Designing a minibinder against a death-on-curing family toxin

The target is a death-on-curing family toxin, or possibly one domain of it, from a bacterial type II toxin-antitoxin system: MRPQTGYYGDIVEEAAALMESLVNNHPFIDGNKRTAFFTIDAFLRANGYYIECDNDAAYAFFVGLFETGAFNFGNLEKWIREKIKPL

The starting binder has 92 residues: MSEKARKLYIGFIVILGAEAASGELDKEEMKKAVKKYYEEVGGTDEELERAFKAIDSIFERYSEEELKEKGKELEKIYKALKEYIKEVLEEE

Backbone model:
Amino acid sequence: MRPQTGYYGDIVEEAAALMESLVNNHPFIDGNKRTAFFTIDAFLRANGYYIECDNDAAYAFFVGLFETGAFNFGNLEKWIREKIKPL
Amino acid sequence: MSEKARKLYIGFIVILGAEAASGELDKEEMKKAVKKYYEEVGGTDEELERAFKAIDSIFERYSEEELKEKGKELEKIYKALKEYIKEVLEEE
Repeated sequence: MRPQTGYYGDIVEEAAALMESLVNNHPFIDGNKRTAFFTIDAFLRANGYYIECDNDAAYAFFVGLFETGAFNFGNLEKWIREKIKPL
Repeated sequence: MSEKARKLYIGFIVILGAEAASGELDKEEMKKAVKKYYEEVGGTDEELERAFKAIDSIFERYSEEELKEKGKELEKIYKALKEYIKEVLEEE
């Protein structure tokens, strides 16, 4: 019996960490969240995956997390795992 | 993720942004730049094939105008990307 799913875990966790770092740990330009999504999507595509989500929908989700104090590694990882698809 | 893998994928993003920000978008020039970088870092043929597929899919997913805009935005966070790589590499 194969180990479950955790095979997305390493790449998804890395993507979540990168996203969190770009937005939370480098307090510059207002474009961070939009560019962070694009960056994460490009990162995943280079690893053979992508995030199935519209740009504006992803941005609205990230802004919502940030405004409610929920922009953290755990919530980012959960969202990416829900949206990730193989190329 | 290994240090080499992080260099590959962050380098991919940096090259994508630089090529997208630079005047005329050219998918084949972007692939050439990525190939050169992957060879310098020691990327495998499989990793490079995935990178080429990624470039193709990015050009399908995003319009030329979106790519140019994102390239310019990536230049603004370029320092943060380099610092992220540096932070990962400085594990002692």

The site is largely helical. The binder's helix 1 lies across target Phe38, Ala42, Phe43 and Ala46, and its Arg6 pairs with target Glu14. Helix 3 runs past target Arg45, while helix 4 stretches from target Phe38 and Thr35 toward Leu22 and His26.

The structures and binding outcomes described here are all computed, not measured. Each round changes binder residues in the incumbent, the best design so far, which stays in place unless a variant surpasses it.

Round 1. E73L/E87S alters helix 4, where Glu73 hydrogen-bonds to target Thr35 and Glu87 makes no lasting contact. The mutant is predicted to bind less avidly than the incumbent, the starting design. Leu73 rests against target Arg34 and Thr35, and Ser87 stays clear. Leucine cannot hydrogen-bond to the threonine hydroxyl, which may explain the decline.

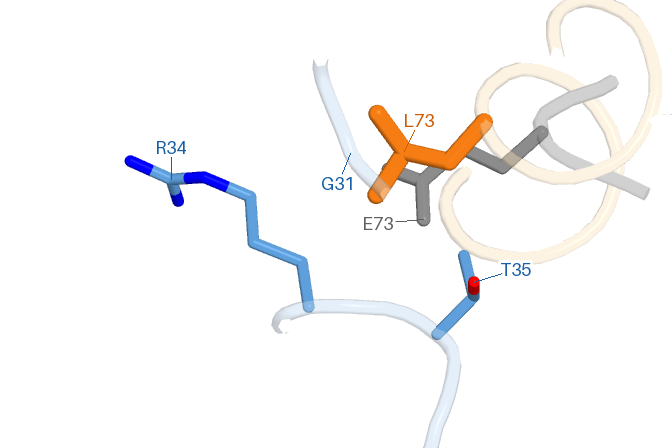
E73L beside target Gly31, Arg34 and Thr35, with the old side chain gray, the new one orange and target residues blue. Dashes in these pictures mark polar contacts in a single prediction; the description keeps to bonds found in a majority of the models.

Round 2. R6S/E73S/K76E replaces Arg6, salt-bridged to target Glu14; Glu73, bonded to Thr35; and Lys76, which grazes Ile29. Predicted recognition of the target is poorer than in the incumbent. Ser73 keeps the hydrogen bond, but Ser6 and Glu76 find no partner, and binder Glu66 loses its bond to target Asn55. The missing salt bridge is one plausible cause.

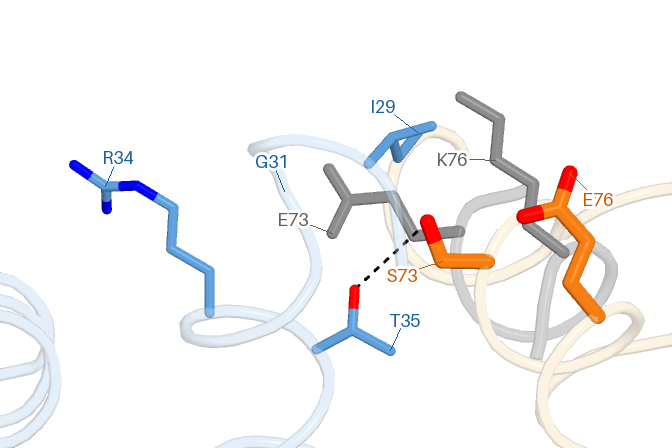
E73S and K76E with target Ile29, Gly31, Arg34 and Thr35.

Round 3. E3A/K70N changes Glu3, which has no steady contact, and Lys70, which lies against target Phe38 from helix 4. The model says the pair strengthens the interface, and it becomes the incumbent. Ala3 remains free, while Asn70 keeps Phe38 and adds a hydrogen bond to target Thr35. A short amide plausibly suits this hydroxyl beside an aromatic ring. Binder Arg61 also gains a salt bridge to target Asp41, though some contacts elsewhere lapse.

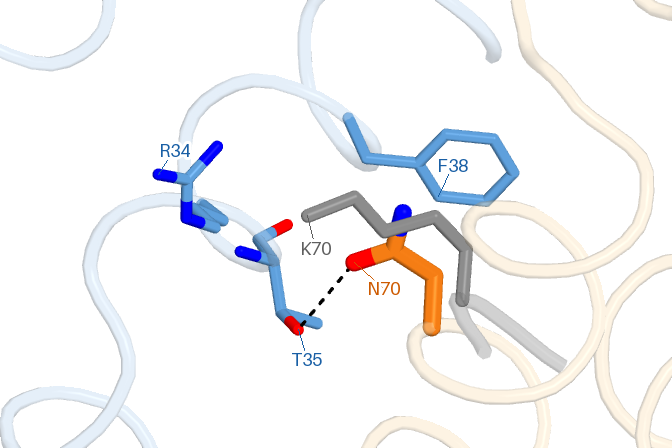
K70N with target Arg34, Thr35 and Phe38.

Round 4. R61K/E73N/I77M spans helices 3 and 4. Arg61 pairs with target Asp41, meets Phe37, bonds to Asn55 and the Ile51 and Cys53 backbones, and sits near the like-charged Arg45. Glu73 now touches target Asn32 and Thr35, and Ile77 touches Phe28. Predicted affinity rises above the incumbent's, so all three changes are carried forward. Lys61 keeps the Cys53 and Asn55 bonds but not the salt bridge. Asn73 bonds to target Thr35 and the Asp30 backbone and touches Ile29, while flexible Met77 spreads over Leu22, His26, Ile29, Asn32 and Thr35. A closer fit along this target loop may account for the gain.

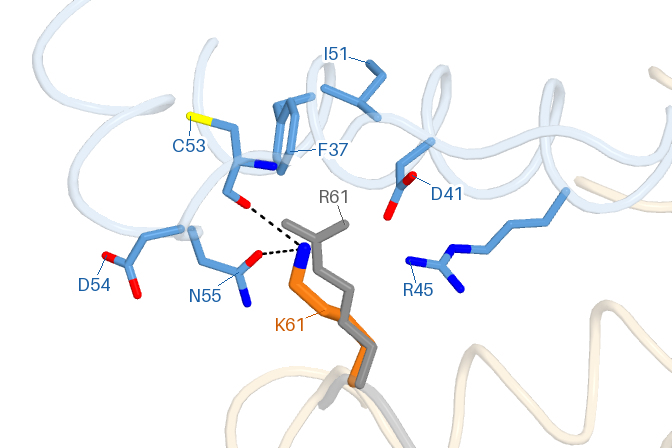
R61K with target Asp41, Arg45, Ile51, Cys53 and Asn55.

Round 5. K61R/N70F/N73E replaces Lys61, bonded to target Cys53 and Asn55; Asn70, bonded to Thr35; and Asn73, bonded to Thr35 and Asp30. Here the prediction is that binding is down. Arg61 preserves the lysine's bonds, but Phe70 and Glu73 touch the target without forming any, and binder Met77 slips from target His26 and Asn32. Added aromatic surface apparently does not replace the polar network.

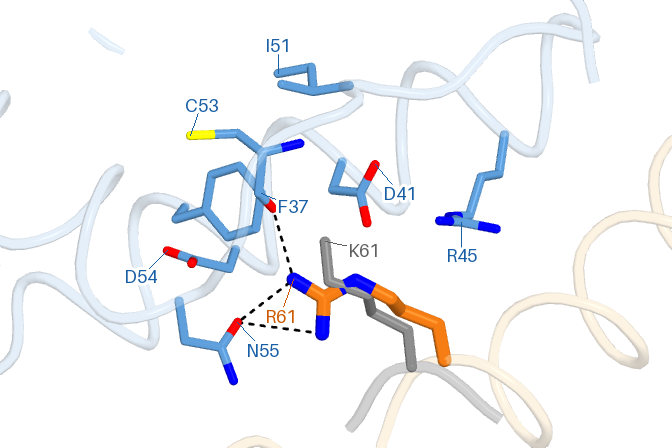
K61R with target Asp41, Arg45, Cys53 and Asn55.

Round 6. I10T/L67Q makes two hydrophobic residues polar: Ile10 in helix 1, by now without steady contact, and Leu67 in helix 4, against target Phe38. The mutant is expected to bind more avidly than the incumbent and succeeds it. Thr10 stays free and Gln67 only brushes Phe38, which binder Ile58 now reaches. Helix 3 may be settling closer, but the contacts explain little of the gain.

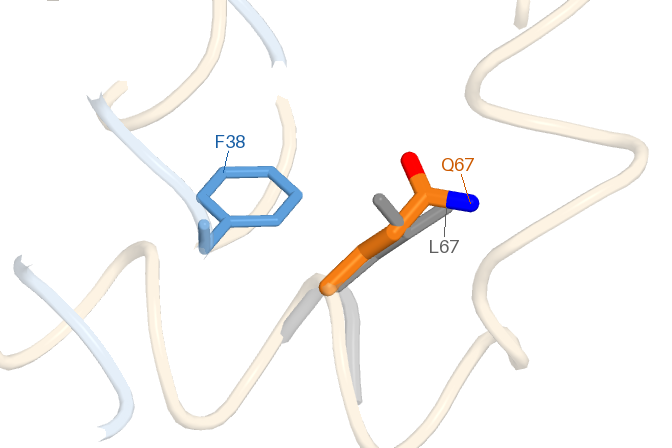
L67Q beside target Phe38.

Round 7. L74I/L81I swaps two helix 4 leucines for their isomer. Leu74 covers target Thr35 and Phe38, while Leu81 now has no steady partner. Computed recognition is about equal to that of the incumbent, which stays. Ile74 gives up Thr35 but holds Phe38, and Ile81 remains free. Hydrophobic cover for the ring may be enough at position 74.

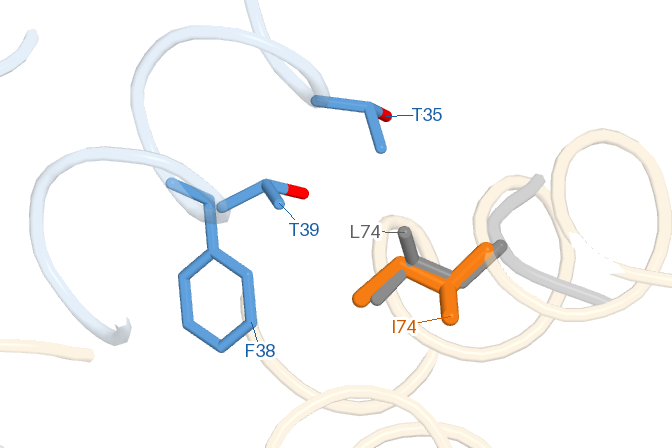
L74I with target Thr35, Phe38 and Thr39.

Round 8. L8R/A33L alters positions in helices 1 and 2 that make no lasting target contact. The model says the interface is left essentially intact, and neither change is kept. Arg8 and Leu33 also stay clear of the target, which probably explains why the added charge and bulk are tolerated.

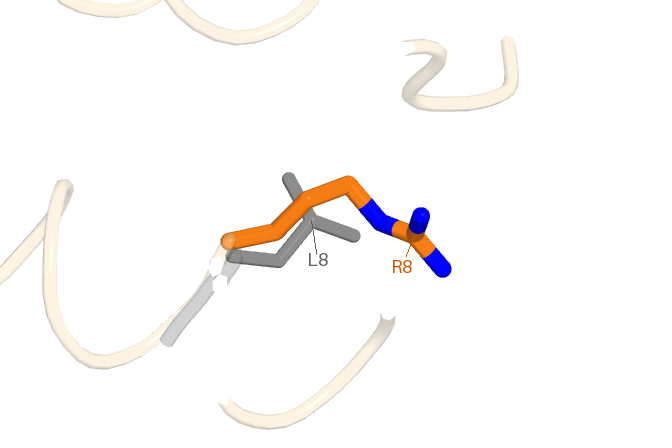
L8R, with no target residue near enough to draw.

Round 9. K7V/R50K/Q67L changes the noncontacting Lys7; Arg50, which skims target Arg45 through Gly48; and Gln67, which brushes Phe38. Predicted affinity sinks below the incumbent's. Val7 and Lys50 behave like their predecessors, and Leu67 regains Phe38. However, binder Asn70 eases away from target Thr35, and Asn73 loses Ile29 and its Asp30 bond. Together with round 6, this hints that leucine at 67 seats helix 4 less well, though neither round isolates it.

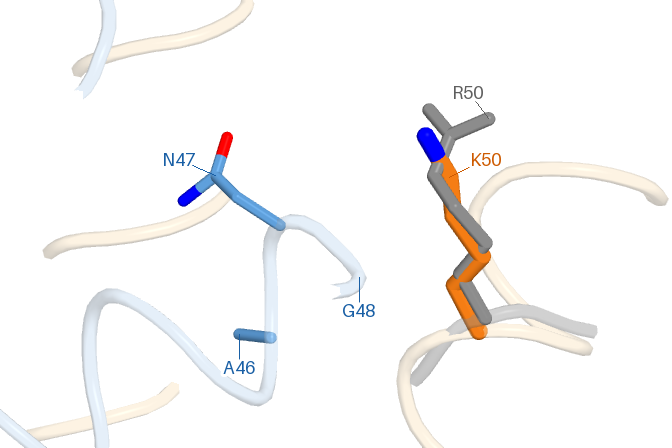
R50K with target Ala46, Asn47 and Gly48.

Round 10. K32R/F52L makes conservative changes in helices 2 and 3, at residues with no steady target contact. The forecast is that binding is about flat, so the incumbent stands. Neither new side chain engages the target, and both preserve the old chemical character, presumably leaving the binding face undisturbed.

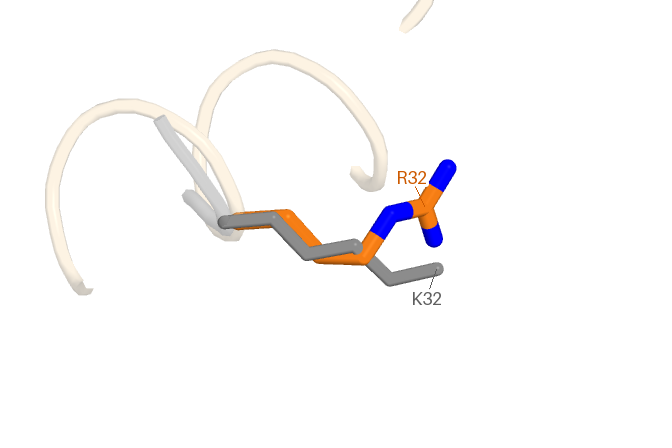
K32R, with no target residue close enough to appear.

Round 11. A54V/I58V/E66L replaces Ala54, against target Arg45 and Ala46; Ile58, against Phe38, Ala42 and Arg45; and Glu66, which grazes Asn55 and Tyr59. The mutant is predicted to bind far less avidly than the incumbent. No reliable binding arrangement emerges, so new contacts cannot be read. Enlarging one helix 3 side chain while shrinking the next may spoil the fit, but Leu66 could also contribute.

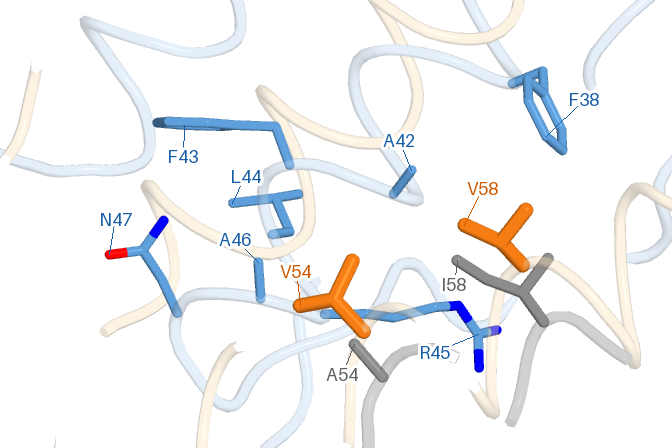
I58V and A54V, laid onto the earlier design's pose, with target Phe38, Ala42, Arg45 and Ala46.

Round 12. L16M/K53Y/A54V changes Leu16, on target Phe38; Lys53, bonded to the Leu87 backbone; and Ala54, against Arg45 and Ala46. Predicted recognition is far poorer than in the incumbent. Met16 keeps Phe38, while Tyr53 touches Leu87 without the bond. Val54 reaches target Ala42, which binder Phe12 and Ile58 both lose, and binder Ser57 stops bonding to target Arg45. Valine may act as a wedge here, consistent with round 11.

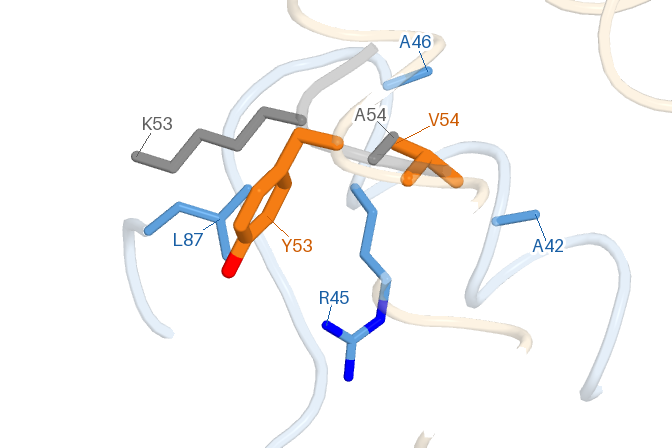
A54V and K53Y with target Ala42, Arg45, Ala46 and Leu87.

Round 13. R6Q/K61A/E66L removes three charges: Arg6, paired with target Glu14; Lys61, bonded to Cys53 and Asn55; and Glu66, lightly touching Asn55 and Tyr59. The model says this greatly weakens the interface, and it cannot place the binder with confidence. Glutamine cannot form a salt bridge, nor alanine a side-chain hydrogen bond, so two polar anchors may be lost together. Leu66 again remains a suspect.

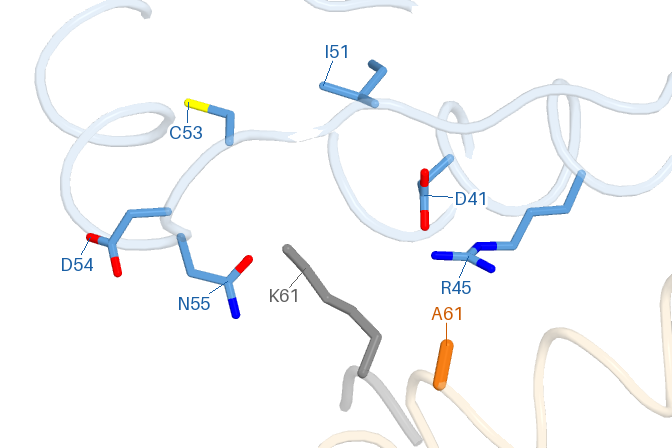
K61A with target Asp41, Arg45, Cys53 and Asn55.

Round 14. N70I/N73E/M77L replaces both asparagines bonded to target Thr35, along with the methionine spanning Leu22 and the nearby loop. Computed affinity falls far below the incumbent's. Ile70 meets target Arg34 and Phe38, Glu73 only Thr35, and Leu77 only Leu22, none through a hydrogen bond. Branched leucine probably lacks methionine's reach, compounding the loss of the amides.

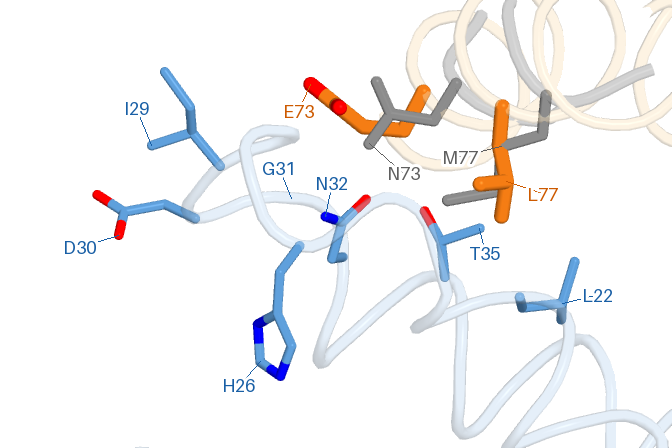
M77L and N73E with target Leu22, His26, Ile29, Asp30, Asn32 and Thr35.

Round 15. Y9E/Y62L/K76E changes Tyr9, which covers target Phe43 and Ala46 and bonds to Asn47; loop residue Tyr62, which touches Phe38 and Asn55 and bonds to Asp41; and Lys76, against Ile29. The prediction is that binding is sharply down, with no dependable structure for the complex. Each tyrosine supplies both an aromatic surface and a hydrogen bond, a combination neither replacement offers, which is a likely reason.

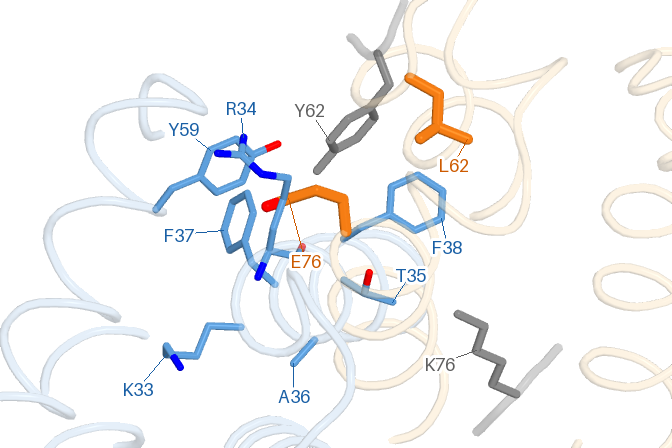
Y62L and K76E, laid onto the earlier design's pose, with target Arg34, Thr35, Phe37, Phe38 and Tyr59.

Round 16. I58S/M77E puts polar residues in place of Ile58, against target Phe38, Ala42 and Arg45, and Met77, across Leu22 and the loop. The mutant is expected to bind far less avidly than the incumbent. Ser58 hardly reaches Phe38 or Arg45, Glu77 touches only Phe28, and binder Asn73 loses its bond to target Asp30. Both positions seem to need substantial nonpolar side chains.

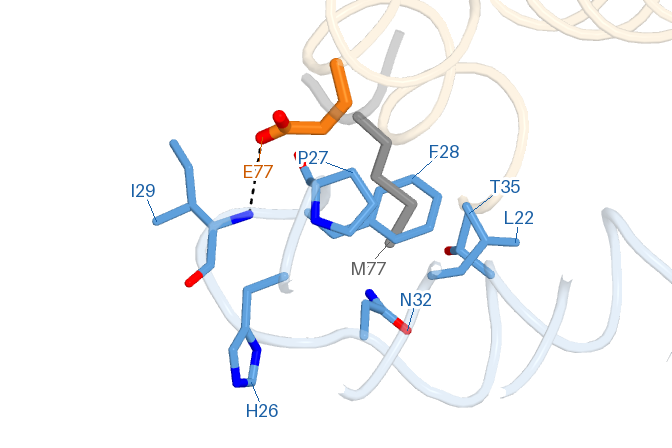
M77E with target Leu22, His26, Phe28, Ile29, Asn32 and Thr35.

Round 17. M1R/N70M replaces the terminal Met1, resting on target Glu14 and Phe43, and Asn70, which bonds to Thr35 and touches Phe38. Modelled recognition is far poorer than in the incumbent. Arg1 merely grazes Glu14 despite their opposite charges, and Met70 keeps only Phe38. Binder Asn73 and Lys76 both lose target Ile29. Uncovering Phe43 and losing the Thr35 bond may each contribute.

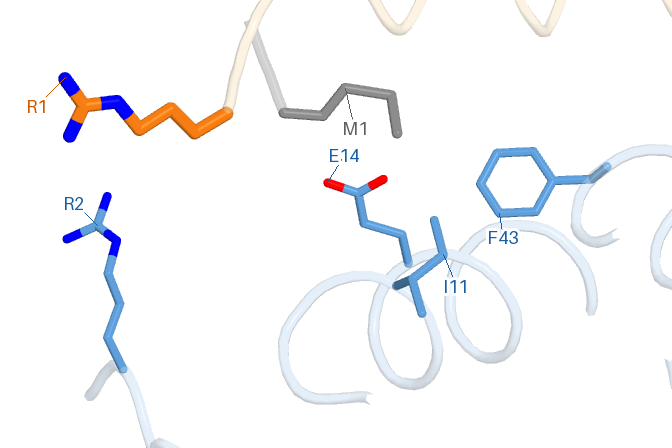
M1R with target Arg2, Ile11, Glu14 and Phe43.

The best design overall comes from round 6 and carries E3A/I10T/R61K/L67Q/K70N/E73N/I77M. It is predicted to bind far better than the start, with a confidently modelled interface.

Its sequence is: MSAKARKLYTGFIVILGAEAASGELDKEEMKKAVKKYYEEVGGTDEELERAFKAIDSIFEKYSEEEQKENGKNLEKMYKALKEYIKEVLEEE

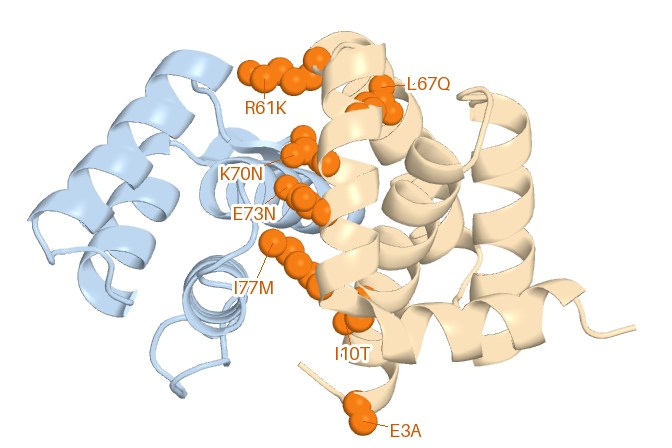
The final complex, with the target pale blue, the binder pale orange and side chains that differ from the start as orange spheres.

What the predictions favor is hydrophobic cover for the target's central helix, bordered by well-placed hydrogen bonds. Because changes came in groups, each preference is an inference. Binder Leu16, Ile58 and Leu74 shield target Phe38, Met1 meets Phe43, and a small Ala54 lets helix 3 lie close. Tyr9 and Tyr62 combine aromatic contact with bonds to target Asn47 and Asp41. Along helix 4, the favored residues are asparagines at 70 and 73, bonding to target Thr35 and the Asp30 backbone, and a flexible methionine at 77. At the edges, binder Arg6 pairs with target Glu14, while Lys53 and Lys61 donate hydrogen bonds to the target backbone.

The predictions argue against hydrophobic residues at binder positions 70 and 73, a return to glutamate at 73, extra bulk at 54, smaller side chains at 58, and leucine or glutamate at 77. They also discourage removing the tyrosines or the charged anchors, and leucine at 66 or 67. The changes tried away from the interface at 8, 32, 33 and 52 make little predicted difference.